User: The target is NrdH-redoxin from Thermoplasmata, a small redox protein of the thioredoxin fold. Where does my 92-residue minibinder sit on it?

Target: MLRTDEVLSAKPLGEDGFSTGSSKVVIYTSEGCPWCARTKQYLKSKGVSFKEINVSKNPAAIQDMIRVSGQTGTPVTVIKGQAVVGFDTARLDALLG

Starting binder: SEFIPIAEVKDGKNRLIIYISPDGSNALMYQKAPSLEEKLKIYKKAVEELKKVLKENPDLSPKAKKMIEEGIEIFKEMIEELEEKLKKEKSQ

Structure prediction before any mutation:
Amino acid sequence: MLRTDEVLSAKPLGEDGFSTGSSKVVIYTSEGCPWCARTKQYLKSKGVSFKEINVSKNPAAIQDMIRVSGQTGTPVTVIKGQAVVGFDTARLDALLG
Amino acid sequence: SEFIPIAEVKDGKNRLIIYISPDGSNALMYQKAPSLEEKLKIYKKAVEELKKVLKENPDLSPKAKKMIEEGIEIFKEMIEELEEKLKKEKSQ
């Protein structure tokens, strides 16, 4: 389960009204991580909104990151329930497409 | 995908490890979270270590070389940001 600021919807499930963009994009980052910066820049260049969780500032999120990605490095981008480890634009494109 | 450690910086308790995929198309980083001053020191060392990797490994694939070069560029930008942040804290 993601430790994100995804808000519990007051609406019934399935009524978020989004066929796209209703899936939250979450990126786990660490302070000063170059490939985290590159991944955020890439997502921004594609017009993708995302929530950043900086594990240097929020150590409790490290366990969630490990749970979804199986490892301790950053970045980890979660899209449509799938974890993209590292700066992997090919995988990001496939999931964003 | 598999990740290979290509650079490691140690400075006391502080550590930074840079990983790259075997085909050079992907990278990630582990770090122990030091203070701003410790981060600055480690990032400067990381730049030098990555430059050494480029010099000592002329047979790197084009993707791996580009990934490492982009990492160096971003570290340099972050070093500048950290230096500015530390300068402002002193001016208070």
């Amino acid at each position: 389960m993601l430790r994100t600021d995804e808000v519990l919807s007051a609406k019934p499930l399935g009524e978020d009204g989004f066929s796209t963009g209703s899936s939250k994009v979450v990126i786990y980052t660490s302070e000063g991580c170059p490939w985290c910066a590159r991944t955020k820049q890439y997502l921004k260049s594609k017009g993708v909104s995302f929530k950043e969780i900086n594990v240097s500032k929020n150590p409790a999120a490290i366990q969630d990151m490990i749970r979804v990605s199986g490892q301790t490095g950053t970045p980890v981008t979660v899209i449509k329930g799938q974890a993209v480890v590292g700066f992997d634009t090919a995988r990001l494109d496939a999931l964003l497409g | 995908s598999e990740f290979i450690p290509i650079a490691e910086v140690k400075d006391g308790k502080n550590r930074l490890i840079i990983y790259i995929s075997p085909d050079g198309s992907n990278a990630l980083m582990y770090q122990k979270a030091p203070s701003l001053e410790e981060k600055l020191k480690i990032y400067k060392k990381a730049v030098e270590e990555l430059k050494k990797v480029l010099k000592e490994n002329p047979d790197l694939s084009p993707k791996a070389k580009k990934m490492i070069e982009e990492g160096i560029e971003i570290f340099k930008e972050m070093i500048e940001e950290l230096e500015e942040k530390l300068k402002k804290e002193k001016s208070q």

Model: The site spans the target's S30 to R38, the loop from Q71 to P75, and V85 to D88. The binder's third strand runs across it, with A27 and M29 making backbone hydrogen bonds to target F87 and T74, respectively. The binder's second helix covers target G32, P34, W35 and R38. All structures and outcomes here are computed predictions, not measurements.

User: Judge the first trial, L28D/M67H: does binding drop?

Model: Yes, predicted binding drops sharply. In the starting binder, L28 on the third strand rests against target G73 and G86, and M67 on the second helix against target W35 and F87. The variant cannot be placed reliably. Polar groups probably suit these nonpolar contacts poorly, but neither swap can be singled out.

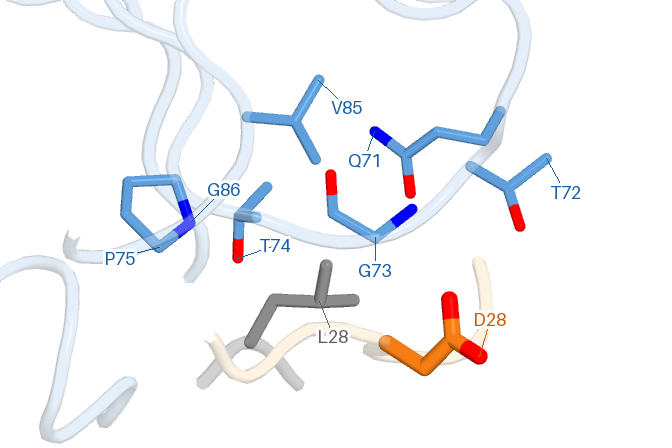
L28D is laid onto the earlier pose near target G73, V85 and G86, with the old side chain gray, the new one orange and target residues blue. The close-ups each come from a single predicted structure, whose polar contacts are dashed; the description keeps to bonds found in a majority of the models.

User: Is M29N/I74V an improvement or a regression?

Model: A large predicted regression. Binder M29 lies against target C33, P34 and W35, while I74 on the second helix meets target P34 and R38. No dependable bound arrangement emerges. Both swaps shorten side chains and asparagine adds polarity, which may leave this hydrophobic patch poorly covered.

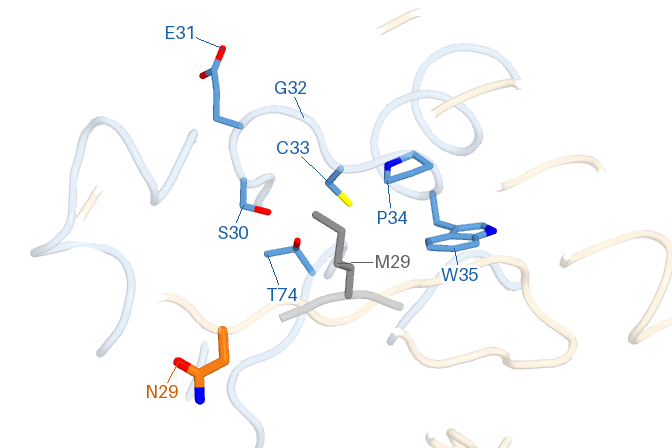
M29N is laid onto the earlier pose beside target C33, P34, W35 and T74.

User: How does binding shift, if at all, with M78F?

Model: It shifts upward in the prediction. On the binder's second helix, methionine touches only target G32, whereas phenylalanine also reaches C33 and P34. The ring plausibly offers the proline a broader surface, though contacts move elsewhere too: binder L28 trades target G86 for V85, and binder Q31 loses its hydrogen bond to target S30. This variant becomes the incumbent, the design that further swaps build on.

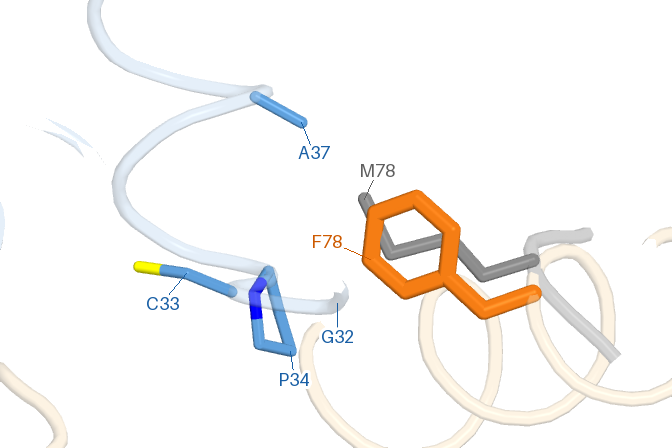
M78F is shown with target G32, C33 and P34.

User: Does P5E/A33V make this a better binder?

Model: Yes, it is predicted to, and both swaps carry forward. Neither binder position 5, on the first strand, nor 33, in a loop, has a lasting target contact before or after. Binder Q31 regains its bond to target S30, but the contacts do not show how either swap helps.

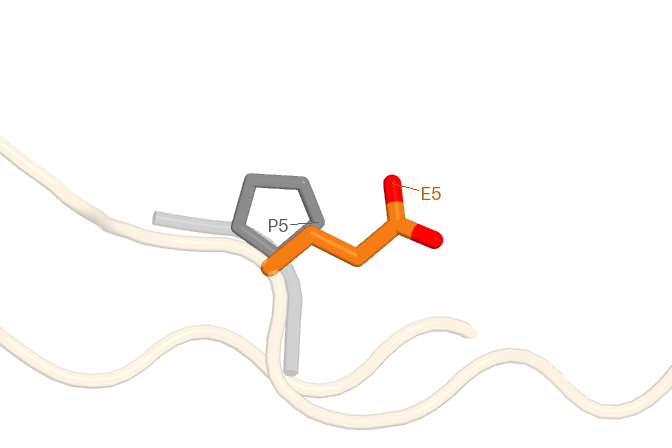
P5E is shown with no target residue near enough to draw.

User: After L28T/L86E, does the binder attach better than before?

Model: No, it is expected to attach far less well. Binder L28 packs against target G73 and V85, and threonine exchanges that packing for a hydrogen bond to the target's T74 backbone. Binder position 86, on the second helix, stays off the interface. The lost packing is the likelier cause, though this pair cannot establish it.

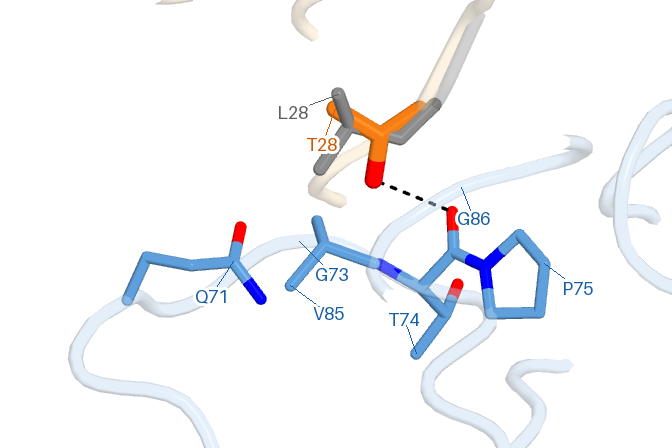
L28T is shown among target G73, T74 and V85.

User: Judge I17Y/L28T: does binding drop?

Model: Yes, modelled binding drops steeply. Here binder T28 touches target G73, T74 and V85, while position 17 on the second strand has no regular target contact as either residue. Binder Q31 loses its bond to target S30. Threonine may be a poor substitute for leucine even when it makes contact, or tyrosine may disturb the binder itself.

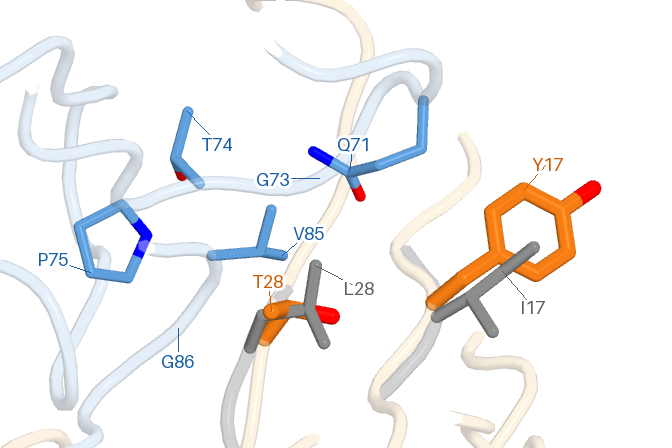
L28T and I17Y are shown with target G73, T74 and V85.

User: Is I17Y alone an improvement or a regression over the incumbent?

Model: A large regression in computed binding. Binder residue 17 still makes no steady contact with the target. Binder L28 slides from target V85 to G86, and binder M29 picks up target G32, small changes that hardly explain the result. The bulky ring may upset the binder's own packing.

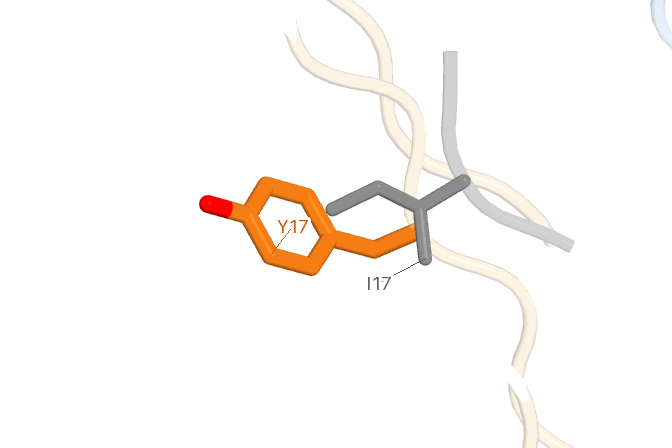
I17Y is shown with no target residue within drawing range.

User: How does binding shift with I18R/A27V?

Model: It is predicted to shift far downward. Binder I18 and A27, on the second and third strands, both lean on target W35, and A27 pairs its backbone with target F87. The variant has no trustworthy pose. A charge beside the tryptophan or a branched side chain crowding the strand pairing could each be responsible.

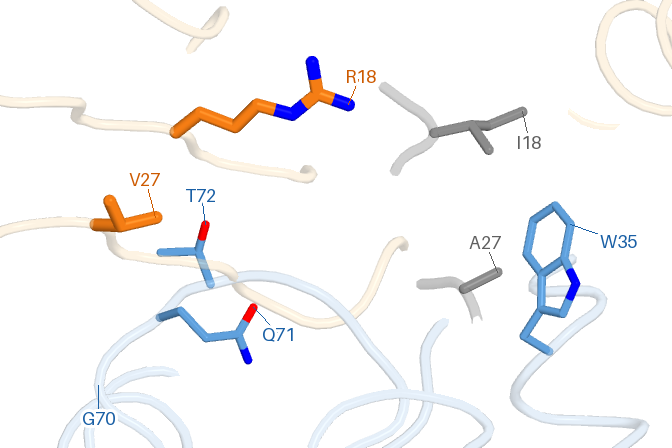
A27V and I18R are laid onto the earlier pose with target W35, Q71 and T72.

User: Does N26Y/I74V make a better binder?

Model: No, a much worse one by prediction. Binder N26, in the loop before the third strand, hydrogen bonds to the backbone of target V85 and F87. Tyrosine is unlikely to reproduce the geometry of that compact amide, and valine trims the side chain facing target P34 and R38. The variant's placement is uncertain, so its contacts cannot divide the blame.

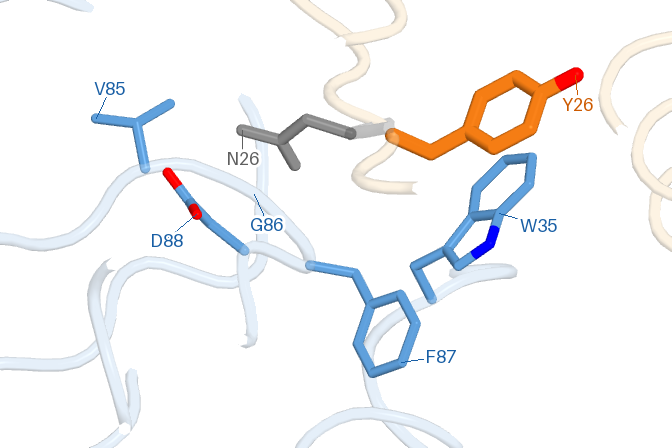
N26Y is shown beside target V85, G86, F87 and D88.

User: With L28T alone, does the binder attach better?

Model: No, its predicted attachment is far weaker. Binder T28 again bonds to the target's T74 backbone and gives up the packing against G73 and V85. This swap is therefore enough to cause a large loss. It suggests that leucine's nonpolar reach, toward a glycine with no side chain to meet it, is worth more than an added hydrogen bond.

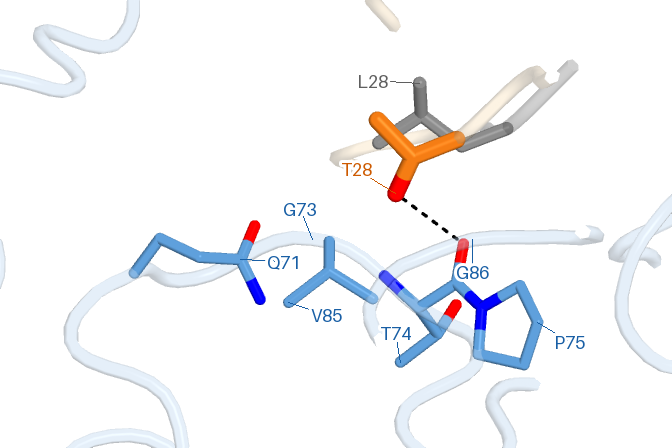
L28T is shown facing target G73, T74, P75 and V85.

User: Judge Q31G/K39N: does binding drop?

Model: No, predicted binding holds about steady, and the incumbent stays. Glycine removes the hydrogen bonds from binder Q31, on the third strand, to target S30 and the E31 backbone. On the first helix, binder K39 rests against target E31, which asparagine only grazes. Binder Y43 moves its hydrogen bond from the backbone of target E31 to that of G32, so this edge may be able to rearrange and compensate.

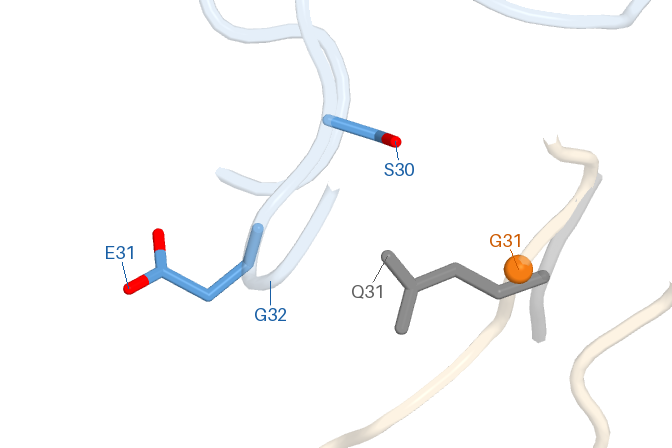
Q31G is shown beside target S30, E31 and G32.

User: Is L28V/F78E an improvement or a regression?

Model: A severe predicted regression, with no reliable pose. Valine may be too short to match binder L28 against target G73 and V85, as the similarly shaped threonine seems to be. Glutamate puts a charge where binder F78 covers target G32, C33 and P34. Either or both could matter.

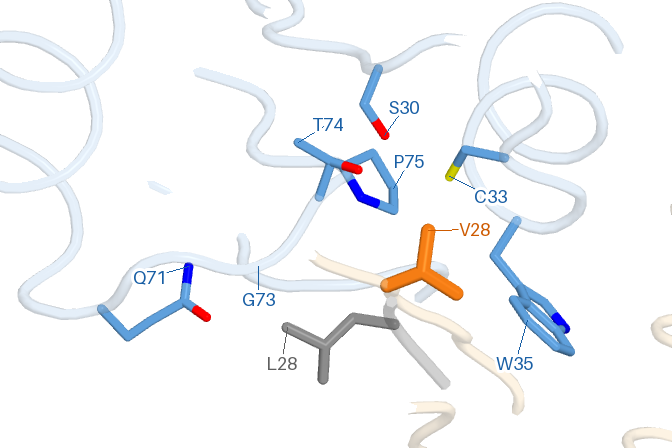
L28V is laid onto the earlier pose near target G73, T74 and P75.

User: How does binding shift with A7V/Q31L?

Model: Modelled binding shifts downward. Binder position 7, on the first strand, has no stable target contact either way. Leucine at 31 touches target E31 but cannot make glutamine's side-chain hydrogen bonds, and binder M29 and F78 both lose target P34. Since the glycine variant manages without those bonds, nonpolar bulk beside a polar loop may be the trouble, though this trial does not isolate it.

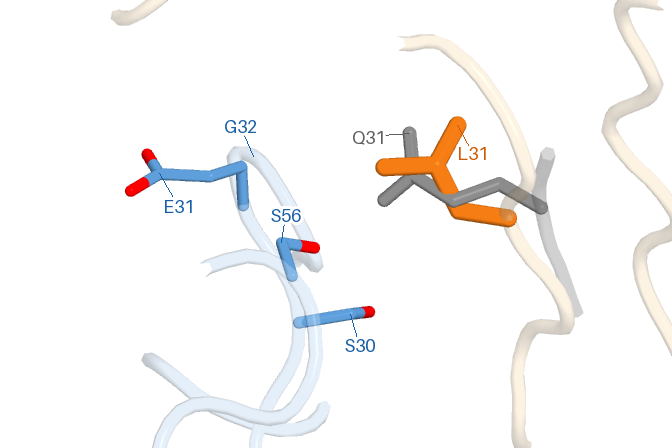
Q31L is shown with target S30, E31, G32 and S56.

User: Does Q31N/I74A make a better binder?

Model: No, it is predicted to be far worse. Binder N31 keeps the bond to the target's E31 backbone but misses S30. Binder A74 keeps target P34 but loses R38, and binder L28 loses target V85. Thinner packing under the second helix is a plausible cause, although both swaps may contribute.

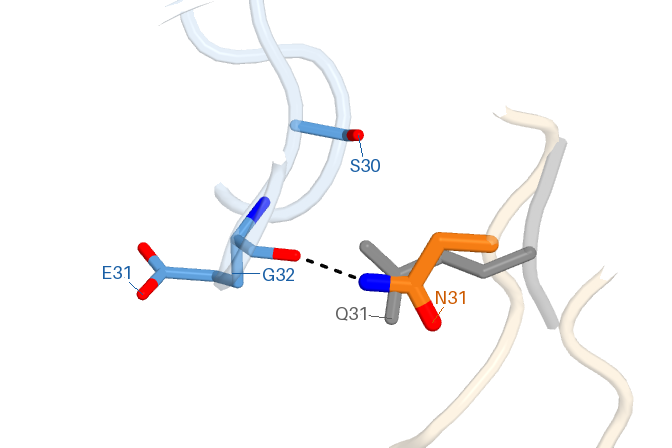
Q31N is shown next to target S30, E31 and G32.

User: After A7V/L36P, does the binder attach better?

Model: Yes, it is expected to attach better, and both swaps join the incumbent. Neither position has a persistent target contact before or after. Binder K39 gains a salt bridge with target E31, while binder F78 loses target P34. Proline at 36 might adjust the first helix, which also carries K39, but the credit belongs to the pair.

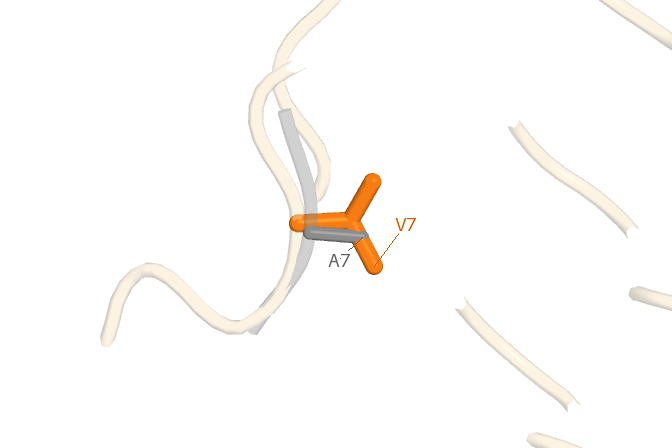
A7V is shown with no target residue close enough to appear.

User: Judge A27P/I74V: does binding drop?

Model: Yes, computed binding drops heavily. Proline at binder position 27 loses both the packing against target W35 and the backbone bond to F87, and only brushes G73. Neighbouring binder N26 loses its bonds to target V85 and F87. Binder V74 still reaches target P34 and R38, so suspicion falls mainly on proline, which lacks the backbone NH used in strand pairing.

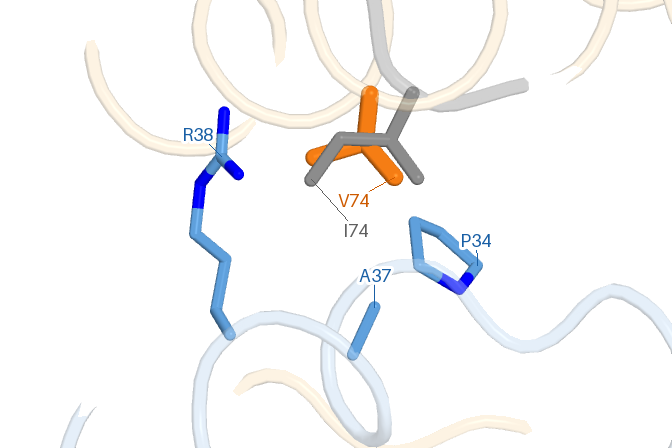
I74V is shown against target P34, A37 and R38.

User: Is F75K an improvement or a regression?

Model: A large regression in the prediction. In the incumbent, F75 on the second helix lies against target P34 and W35. Lysine keeps P34 and bonds to the target's G32 backbone but loses W35, and binder M29 also slips off target P34. A new hydrogen bond again seems to be poor compensation for hydrophobic packing.

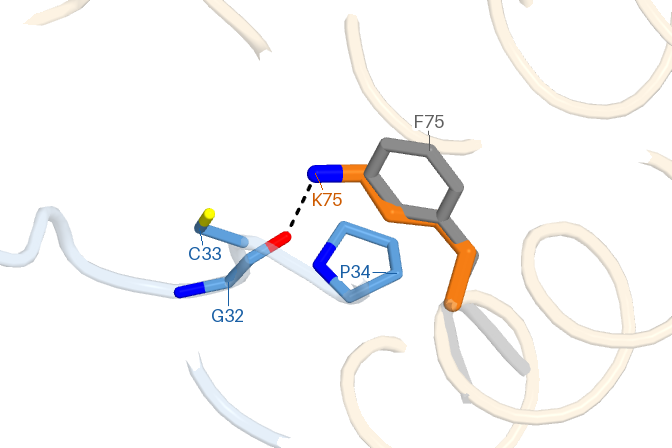
F75K is shown near target G32, C33 and P34, with the old binder laid onto the new pose.

User: How does binding shift with F78S?

Model: Predicted binding hardly shifts, so the incumbent keeps F78. That ring touches target G32 and C33, whereas serine only skims G32, and binder I74 gains target A37. Phenylalanine has already lost its contact with target P34 in this incumbent, which may be why it is dispensable here despite its earlier benefit.

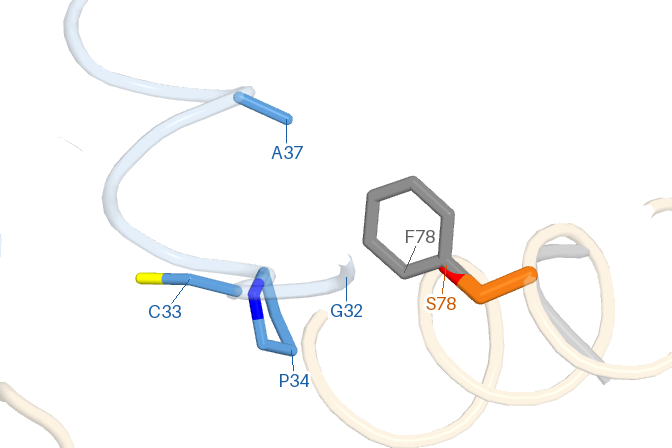
F78S is shown with target G32, C33, P34 and A37.

User: Which design is best overall?

Model: The incumbent carrying P5E/A7V/A33V/L36P/M78F, which has a confidently modelled interface and far better predicted binding than the start.

Final binder: SEFIEIVEVKDGKNRLIIYISPDGSNALMYQKVPSPEEKLKIYKKAVEELKKVLKENPDLSPKAKKMIEEGIEIFKEFIEELEEKLKKEKSQ

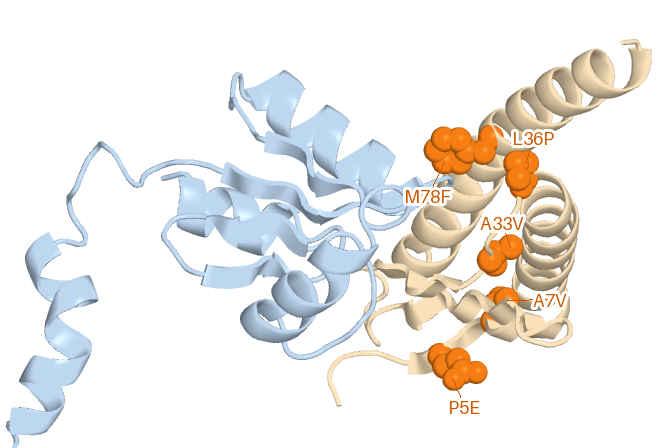
The whole final complex is shown with the target pale blue, the binder pale orange and side chains that differ from the start as orange spheres.

User: What does this target want from a binder?

Model: The predictions favor a binder strand that bonds to the backbone of target F87 and T74, surrounded by nonpolar packing. Single swaps give the clearest support for leucine at binder position 28, against target G73 and V85, and phenylalanine at 75, over target P34 and W35. Paired swaps suggest, less directly, keeping the binder's small amide at 26, alanine at 27, and hydrophobic I18, M29, M67 and I74.

There is more latitude near target S30 to G32. Binder position 78 accepts serine in the final design, and Q31G/K39N is tolerated in an earlier one, although the best design has Q31 hydrogen bonds and a K39 salt bridge there. Positions off the interface matter too, since they account for four of the five retained swaps.

The predictions disfavor trading central hydrophobic contacts for polar or charged groups, putting tyrosine at binder position 17 and, probably, placing proline in the pairing strand.